# Design review: a minibinder against a Bacteroidota four-helix bundle protein

The target was a four-helix bundle protein from Bacteroidota.

Target sequence: MKGSENIIVKLTFDFALEIINYCETLEANKRFVIANQLLKSGTSIGTNVREAQNAESKKDFIHKFKIAAKEIEETIYWLDLCHFSKSYPDCSHLKTQIQPITKIIKI

Starting binder sequence: DNEEEAEEIIEILEELAKEIIKELNLSSKEAKKFDRNFEKLIKKLYKAAEKGELDDDYIFYFSKFLSKSGLSEDAFYKFIMKLQ

Backbone model:
Amino acid sequence: MKGSENIIVKLTFDFALEIINYCETLEANKRFVIANQLLKSGTSIGTNVREAQNAESKKDFIHKFKIAAKEIEETIYWLDLCHFSKSYPDCSHLKTQIQPITKIIKI
Amino acid sequence: DNEEEAEEIIEILEELAKEIIKELNLSSKEAKKFDRNFEKLIKKLYKAAEKGELDDDYIFYFSKFLSKSGLSEDAFYKFIMKLQ
């Protein structure tokens, strides 16, 4: 696990894996549009956090984390839509899993 | 203003650090390492606040603190979940 030395990299990577699993369930249930949006925003959190580890300046590092923060807000919105929509698969584990990520990035 | 915001964040972090040291049952060596790194974080946050840069700089210094804290994954999760 190349990201395990940095806990936020690990948390966002693990979250991305669970997002992928949930989006596959959405696709199995023909929820293609929501699955596509959620996949993009949910995995983008981790890509921006990982890119920050290779930032060439403090300003660049902070910028990548600000992008990740915006992706968190979008991801929470999609998860809320899934949660309150009738007949959508349960996403409560994702809503729990994003909490520590949110607290680190948006304190 | 930035100084008031910094004091609020730091008070939250200080109270949290007390609870985490107690709750995690850290060894004396682990607790000293955590305290040393936590004091470094607080100093950086105060300096950022004096420059009006706390909102931007917070994540940079907090990320550094987390990577150097020496906490196990379980201990770290508990620490983060205690944040307001």

Every structure and binding outcome described here came from computation rather than experiment.

## Helices 3 and 4 against the target's terminal segments

The first mutant combined Y58Q and I80L, and its predicted binding, in a word, was worse than that of the starting design, which remained the current lead. Binder Tyr58, on helix 3, had rested against target Ile107, and binder Ile80, on helix 4, against target Pro100 and Ile104. The mutant could not be placed reliably, so a loss of hydrophobic contact with polar glutamine was only one possibility.

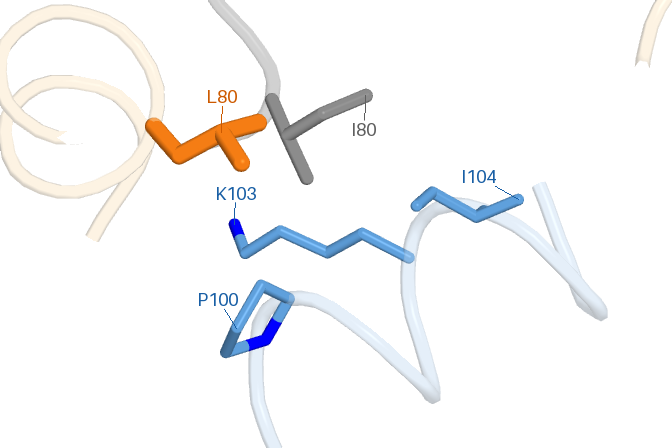
I80L overlaid on the earlier pose near target Pro100, Lys103 and Ile104, with the old side chain gray, the new one orange and target residues blue. The close-ups each come from a single predicted structure, whose polar contacts are dashed; a bond that most other predictions lack is treated as absent in the text.

The predicted affinity of the F62Y and M81V mutant decreased relative to the current lead. Binder Phe62 had touched target Ile104, and binder Met81 target Pro100. No dependable pose emerged, but an added hydroxyl or a shorter side chain may have suited these nonpolar partners less well.

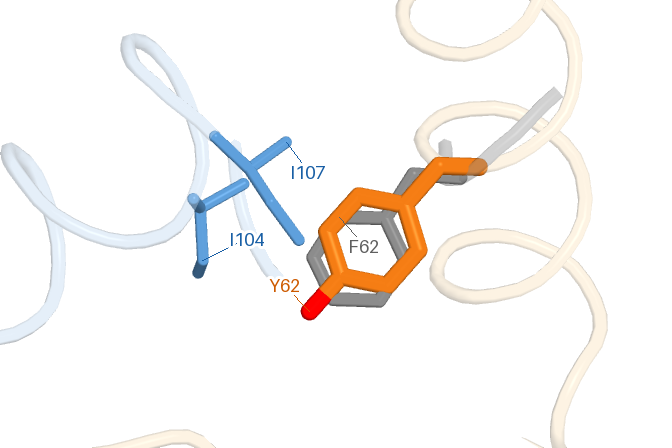
F62Y beside target Ile104 and Ile107.

With S67N and E73Y in place, the binder was predicted to outperform the current lead, and both replacements were carried forward. Binder Ser67 had only grazed target Glu5, whereas Asn67 settled against target Asn6. Binder Glu73 had formed a salt bridge with target Lys10 but lay near the like-charged target Asp14. Tyrosine gave up that charge and lay against target Lys10 and Leu11. Either replacement could have supplied the gain.

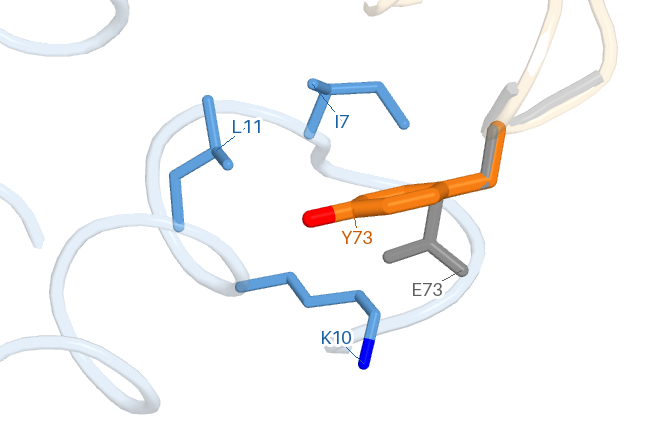
E73Y with target Ile7, Lys10 and Leu11.

## The hydrophobic surface around target Phe61 and Ile104

A one-word verdict on L66F with F76W, modelled against the new lead, would have been worse. Binder Leu66 and Phe76 had both met target Ile104, with Phe76 also reaching target Ile7. Both replacements added hydrophobic bulk, which suggested crowding, although no trustworthy pose was available to confirm it.

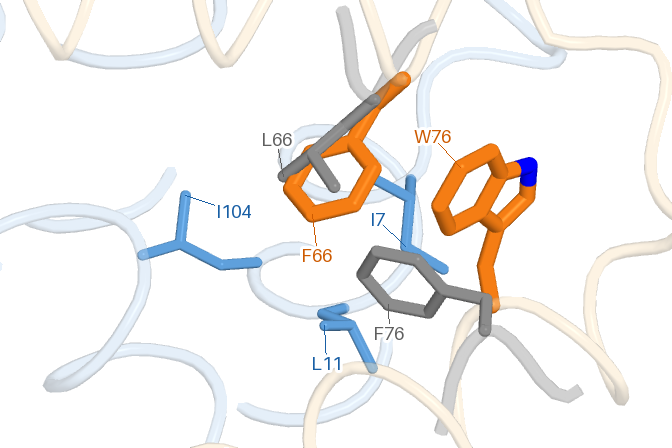
L66F and F76W near target Ile7, Leu11 and Ile104.

Computed affinity fell sharply for the mutant carrying I59F, F62Y and L66Y. In the current lead all three binder positions contacted target Ile104, and Ile59 also met target Phe65. The mutant's placement was uncertain; two new rings and two hydroxyls may have been too much for this nonpolar patch.

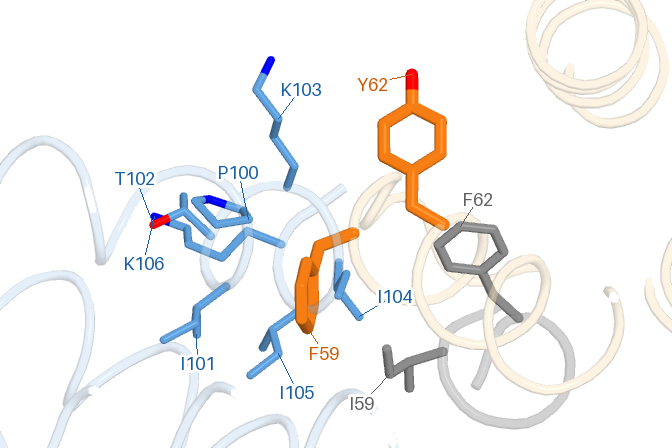
I59F and F62Y overlaid on the earlier pose, along target Pro100 through Lys106.

With F60N, S63I and L83F, the binder was predicted to underperform the current lead by a wide margin. Binder Phe60 had spanned target Lys58, Phe61 and Ile62, binder Ser63 had touched target Phe61, and the backbone of binder Leu83 had hydrogen-bonded to target Lys103. Trading the broad ring at position 60 for a small amide was a plausible cause, but it was not tested alone and the new contacts were unresolved.

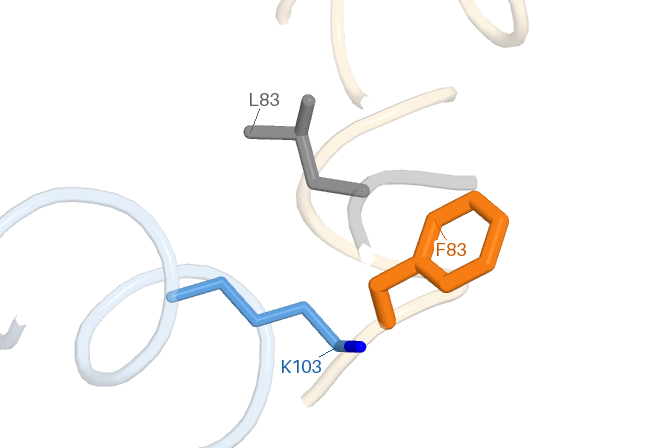
L83F overlaid on the earlier pose beside target Lys103.

The prediction for F60E, Y73E and I80V came down to two words: far worse. The mutant, which found no convincing pose, lost the ring that covered target Phe61 and Ile62 and the tyrosine against target Lys10 and Leu11. It also shortened the side chain facing target Pro100 and Ile104. Burying a charge at binder position 60 was a likely cost, since carboxylates give up their water reluctantly.

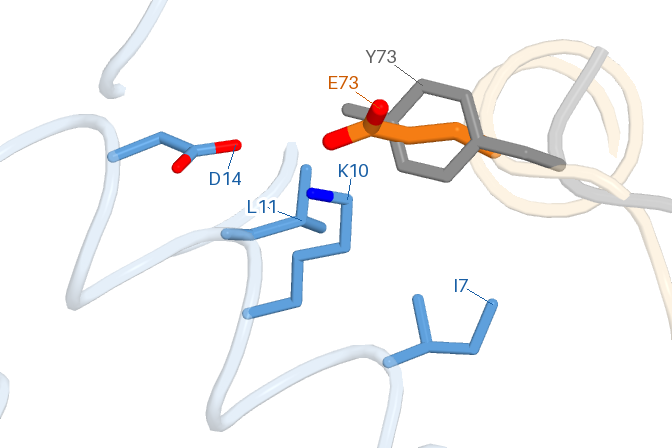
Y73E among target Ile7, Lys10, Leu11 and Asp14.

## The edges at target Lys58, Lys66 and Ile107

Expected affinity dropped steeply for the D56L, D57P and S63L mutant. Binder Asp56 and Asp57 had formed salt bridges with target Lys66 and Lys58, respectively, and neither new side chain could do so. Proline may also have disturbed helix 3, and leucine at binder position 63 may have crowded target Phe61. The model was too uncertain to separate these effects.

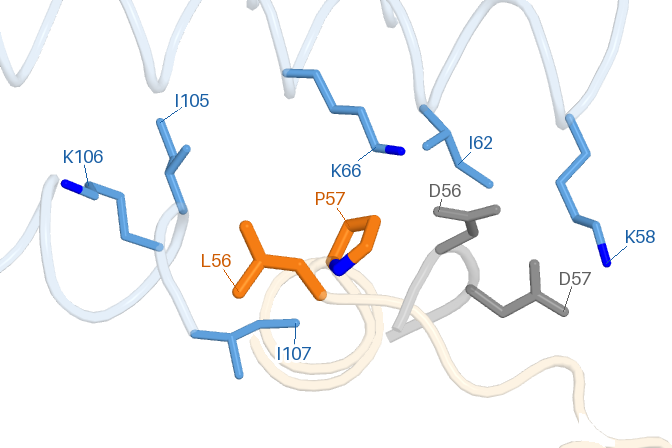
D57P and D56L overlaid on the earlier pose, with target residues including Lys58, Ile62 and Lys66.

Carrying D57H and M81D, the binder fell far behind the current lead in predicted binding and had no well-defined pose. Histidine removed the negative charge paired with target Lys58, while aspartate put a charge where binder Met81 had lain against target Pro100. Either mismatch could have contributed.

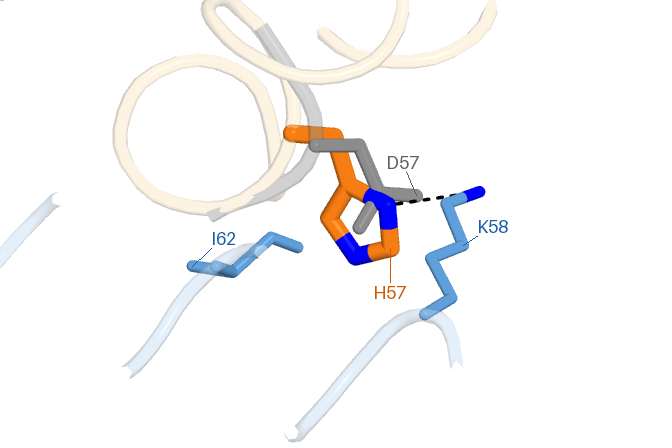
D57H beside target Lys58 and Ile62.

Summed up briefly, the prediction for Y58L, I80V and Q84N was far better, and this mutant became the current lead. Binder Leu58 kept the contact with target Ile107, binder Val80 kept those with target Pro100 and Ile104, and binder Asn84 just brushed target Lys103, where glutamine had made no lasting contact. Binder Ile59 and Phe62 now also reached target Ile107, although binder Asp56 lost its contact with target Ile62.

Smaller side chains may have let the target's tail nestle closer, but no single replacement could take the credit. I80V had also appeared in the poor mutant containing F60E, a reminder that a failed combination does not condemn each member.

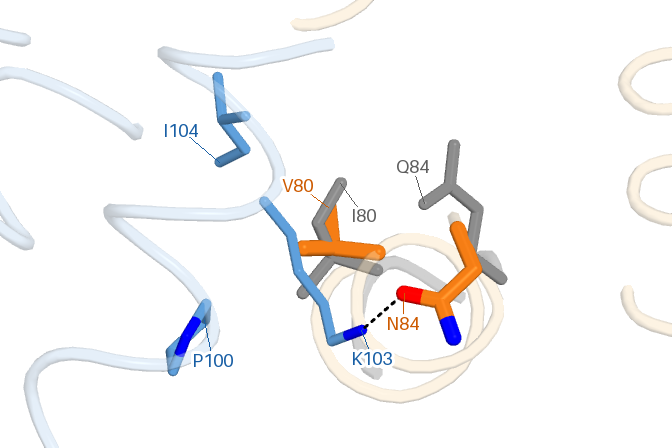
I80V and Q84N with target Pro100, Lys103 and Ile104.

## The face of helix 3 and its neighbors

Against this new lead, the modelled affinity of the F62D, N67Q and F76M mutant decreased greatly. Binder Phe62 had covered target Ile107, and binder Phe76 target Ile7, Leu11 and Ile104. Binder Asn67 had touched target Asn6 and hydrogen-bonded to the backbone of target Ile7. No reliable pose was obtained, but losing two rings probably thinned the packing, and the longer glutamine may have misplaced its amide.

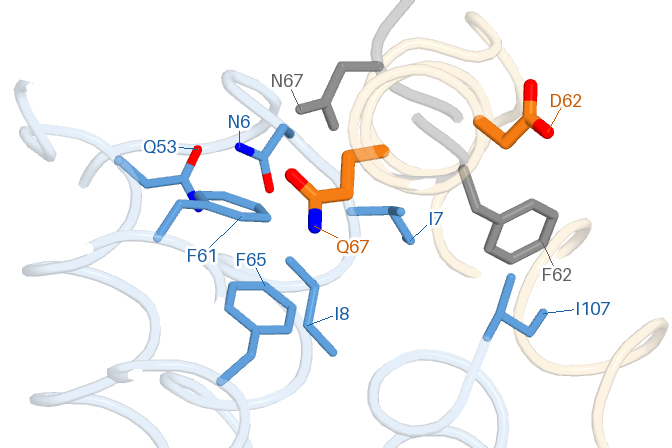
N67Q and F62D with target residues including Asn6, Ile7 and Ile107.

With I59Y, L66M and V80Y in place, the binder was expected to trail the current lead badly. Binder Ile59 had been nested among target Phe65, Ile104, Ile105 and Ile107. Binder Leu66 and Val80 had shared target Ile104, with Val80 also on target Pro100. Tyrosines may have been too large for these sites, though the mutant's geometry stayed unresolved.

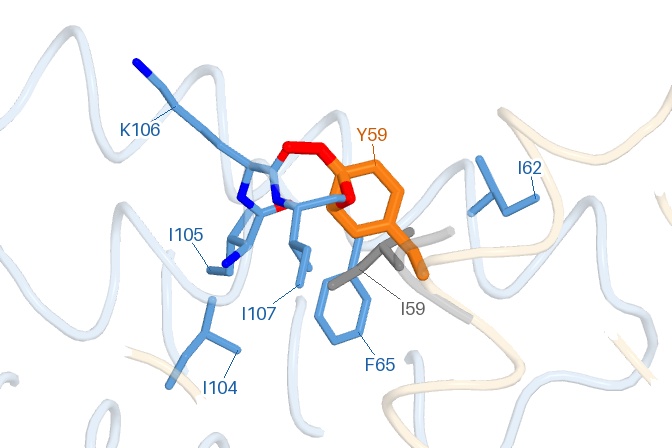
I59Y near target Ile62, Phe65 and Ile104 through Ile107.

For I59F, S69H and M81K, the short version of the prediction was far worse, with no credible placement. Binder Ser69 had lacked a stable target partner, whereas binder Met81 had lain along target Gln99, Pro100 and Lys103, where another lysine could be repelled. An aromatic residue at binder position 59 again accompanied a large loss, hinting that the site beside target Phe65 had little room for a ring.

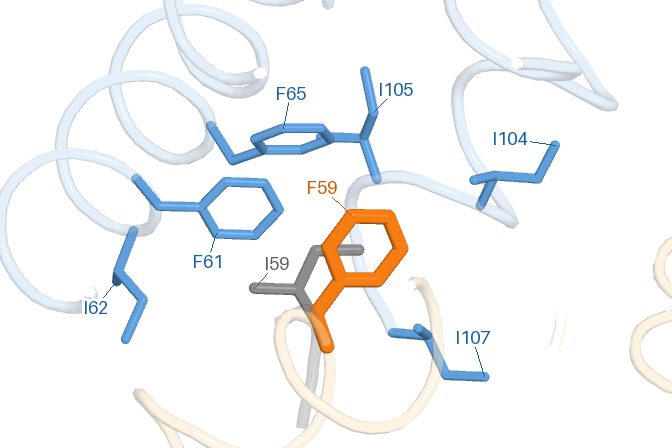
I59F among target Phe61, Ile62, Phe65, Ile104, Ile105 and Ile107.

The predicted affinity of the N25P and S63V mutant increased, and it became the current lead. Binder position 25, in a loop, had no consistent target contact before or after. Binder Val63 kept serine's contact with target Phe61 and added target Phe65, while binder Ile59 gained target Ile62. A small hydrophobic group filling space beside two rings seemed the likelier explanation, although the proline could have contributed. The larger isoleucine and leucine had appeared at position 63 only in poor mutants with other drastic replacements.

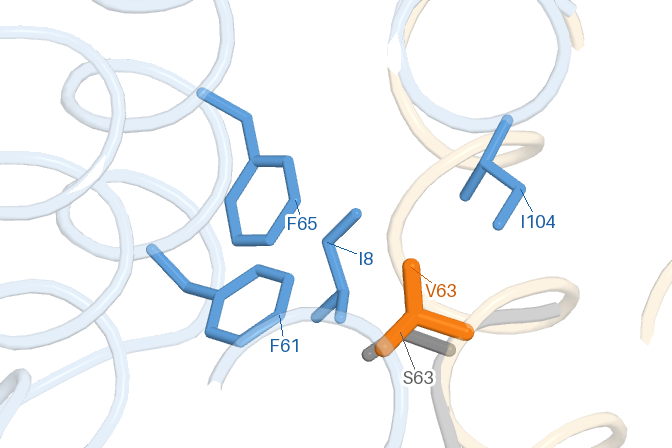
S63V with target Ile8, Phe61, Phe65 and Ile104.

With E53F, D57E and L58E, the binder greatly underperformed the current lead in the computation and could not be positioned with confidence. Binder Glu53 had only skimmed target Lys58, the salt-bridge partner of binder Asp57. D57E kept the charge but lengthened its reach, and L58E put a carboxylate where leucine had met target Ile107, perhaps the more serious mismatch.

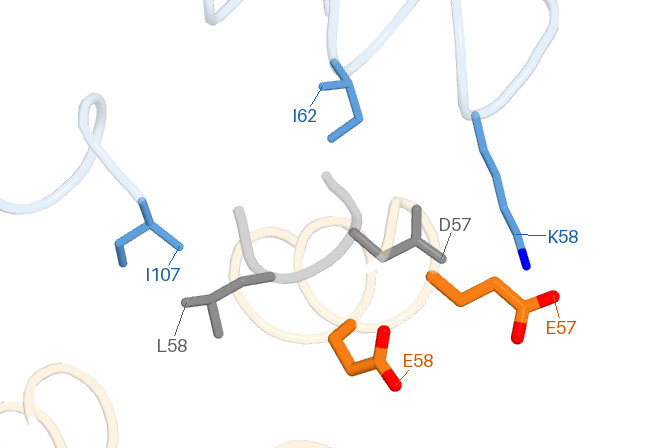
D57E and L58E near target Lys58, Ile62 and Ile107.

## Contacts near target Pro100 and Ile7

In a word, the predicted result of V80A with L83M was worse. Binder Ala80 still touched target Pro100 and Ile104. Binder Met83 lay against target Lys103 and reached target Ile107, but lacked the backbone hydrogen bond that Leu83 had made to that lysine. Binder Met81 also lost target Lys103, while binder Tyr73 regained target Lys10. The new contacts apparently did not offset the smaller side chain and the looser hold on target Lys103.

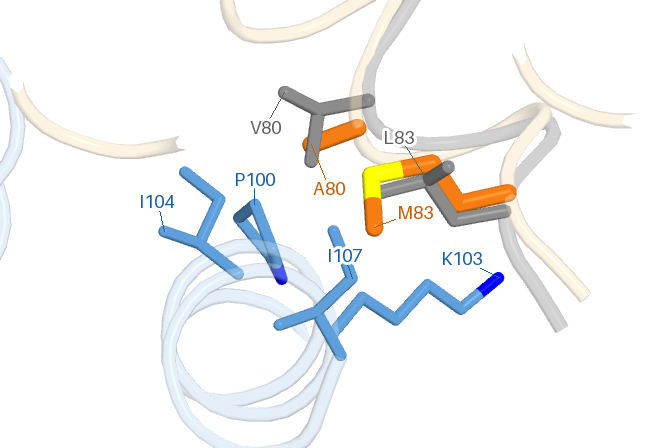
V80A and L83M with target Pro100, Lys103, Ile104 and Ile107.

Computed affinity decreased markedly for the I59K and N67H mutant, whose pose was indeterminate. Binder Ile59 had been surrounded by target Ile62, Phe65, Ile104, Ile105 and Ile107, an unfavorable setting for a charge. Binder Asn67 had hydrogen-bonded to target Asn6 and the backbone of target Ile7, an arrangement histidine may not have reproduced.

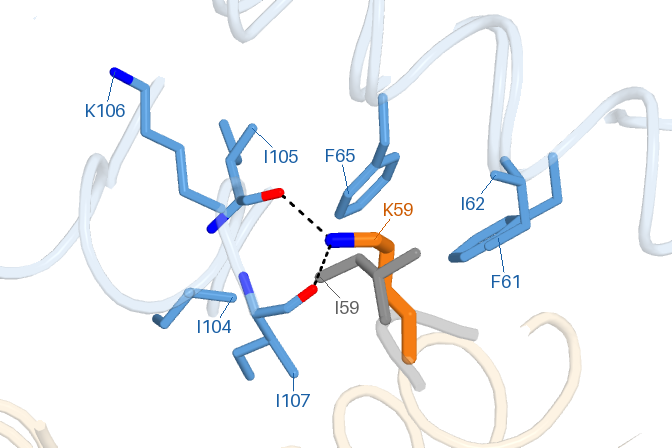
I59K among target residues including Ile62, Phe65, Ile104, Ile105 and Ile107.

With I12E, I20T and Y73E in place, the binder was predicted to outperform the current lead, and all three replacements were kept. Binder positions 12 and 20, on helix 1, made no persistent target contact in either form. Binder Tyr73 had touched target Ile7 and Leu11, whereas Glu73 found no regular partner. The contacts did not explain the gain. The result did show that Tyr73 was dispensable here, hinting that S67N had mattered in their earlier pairing.

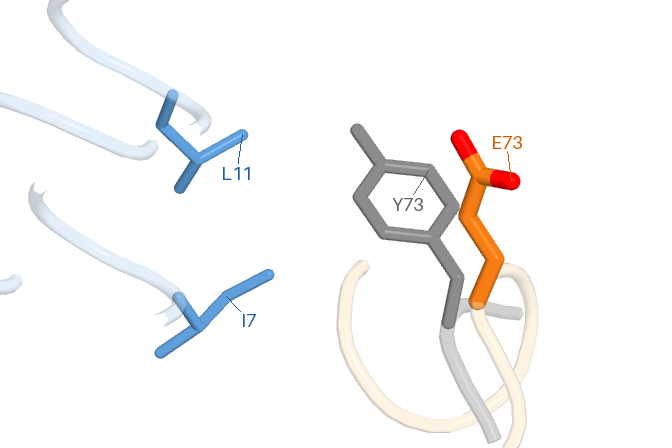
Y73E beside target Ile7 and Leu11.

## The interface as a whole

That mutant was the best design overall, with a confidently modelled interface and far better predicted binding than the start. It carried I12E, I20T, N25P, Y58L, S63V, S67N, I80V and Q84N.

Final binder sequence: DNEEEAEEIIEELEELAKETIKELPLSSKEAKKFDRNFEKLIKKLYKAAEKGELDDDLIFYFVKFLNKSGLSEDAFYKFVMKLN

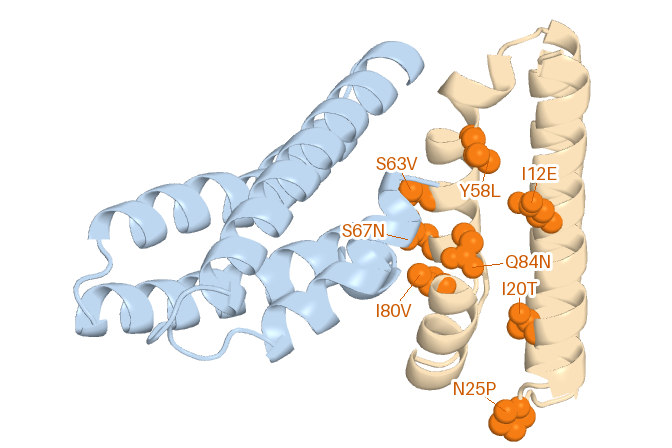
The final complex, with the target pale blue, the binder pale orange and side chains that differ from the start as orange spheres.

The predictions favored a closely fitted hydrophobic face on binder helices 3 and 4. On helix 3, that meant aliphatic Ile59 among target Ile62, Phe65, Ile105 and Ile107, aromatic Phe60 across target Lys58, Phe61 and Ile62, and compact Val63 against target Phe61 and Phe65. Binder Leu58 and Phe62 shared target Ile107, and binder Leu66 met target Ile104. On helix 4, Phe76 bridged target Ile7, Leu11 and Ile104, while binder Tyr77, Val80 and Met81 gathered around target Pro100.

At the rim, the predictions favored binder Asp56 and Asp57 opposite target Lys66 and Lys58, the short amide of binder Asn67 at the backbone of target Ile7, and a backbone hydrogen bond from binder Leu83 to target Lys103.

Because replacements always came in groups, these preferences remained inferences. The predictions argued against charges at binder positions 58, 59, 60, 62 and 81, new or larger rings at 59, 66, 76 and 80, and removal of the two aspartates facing the target's lysines.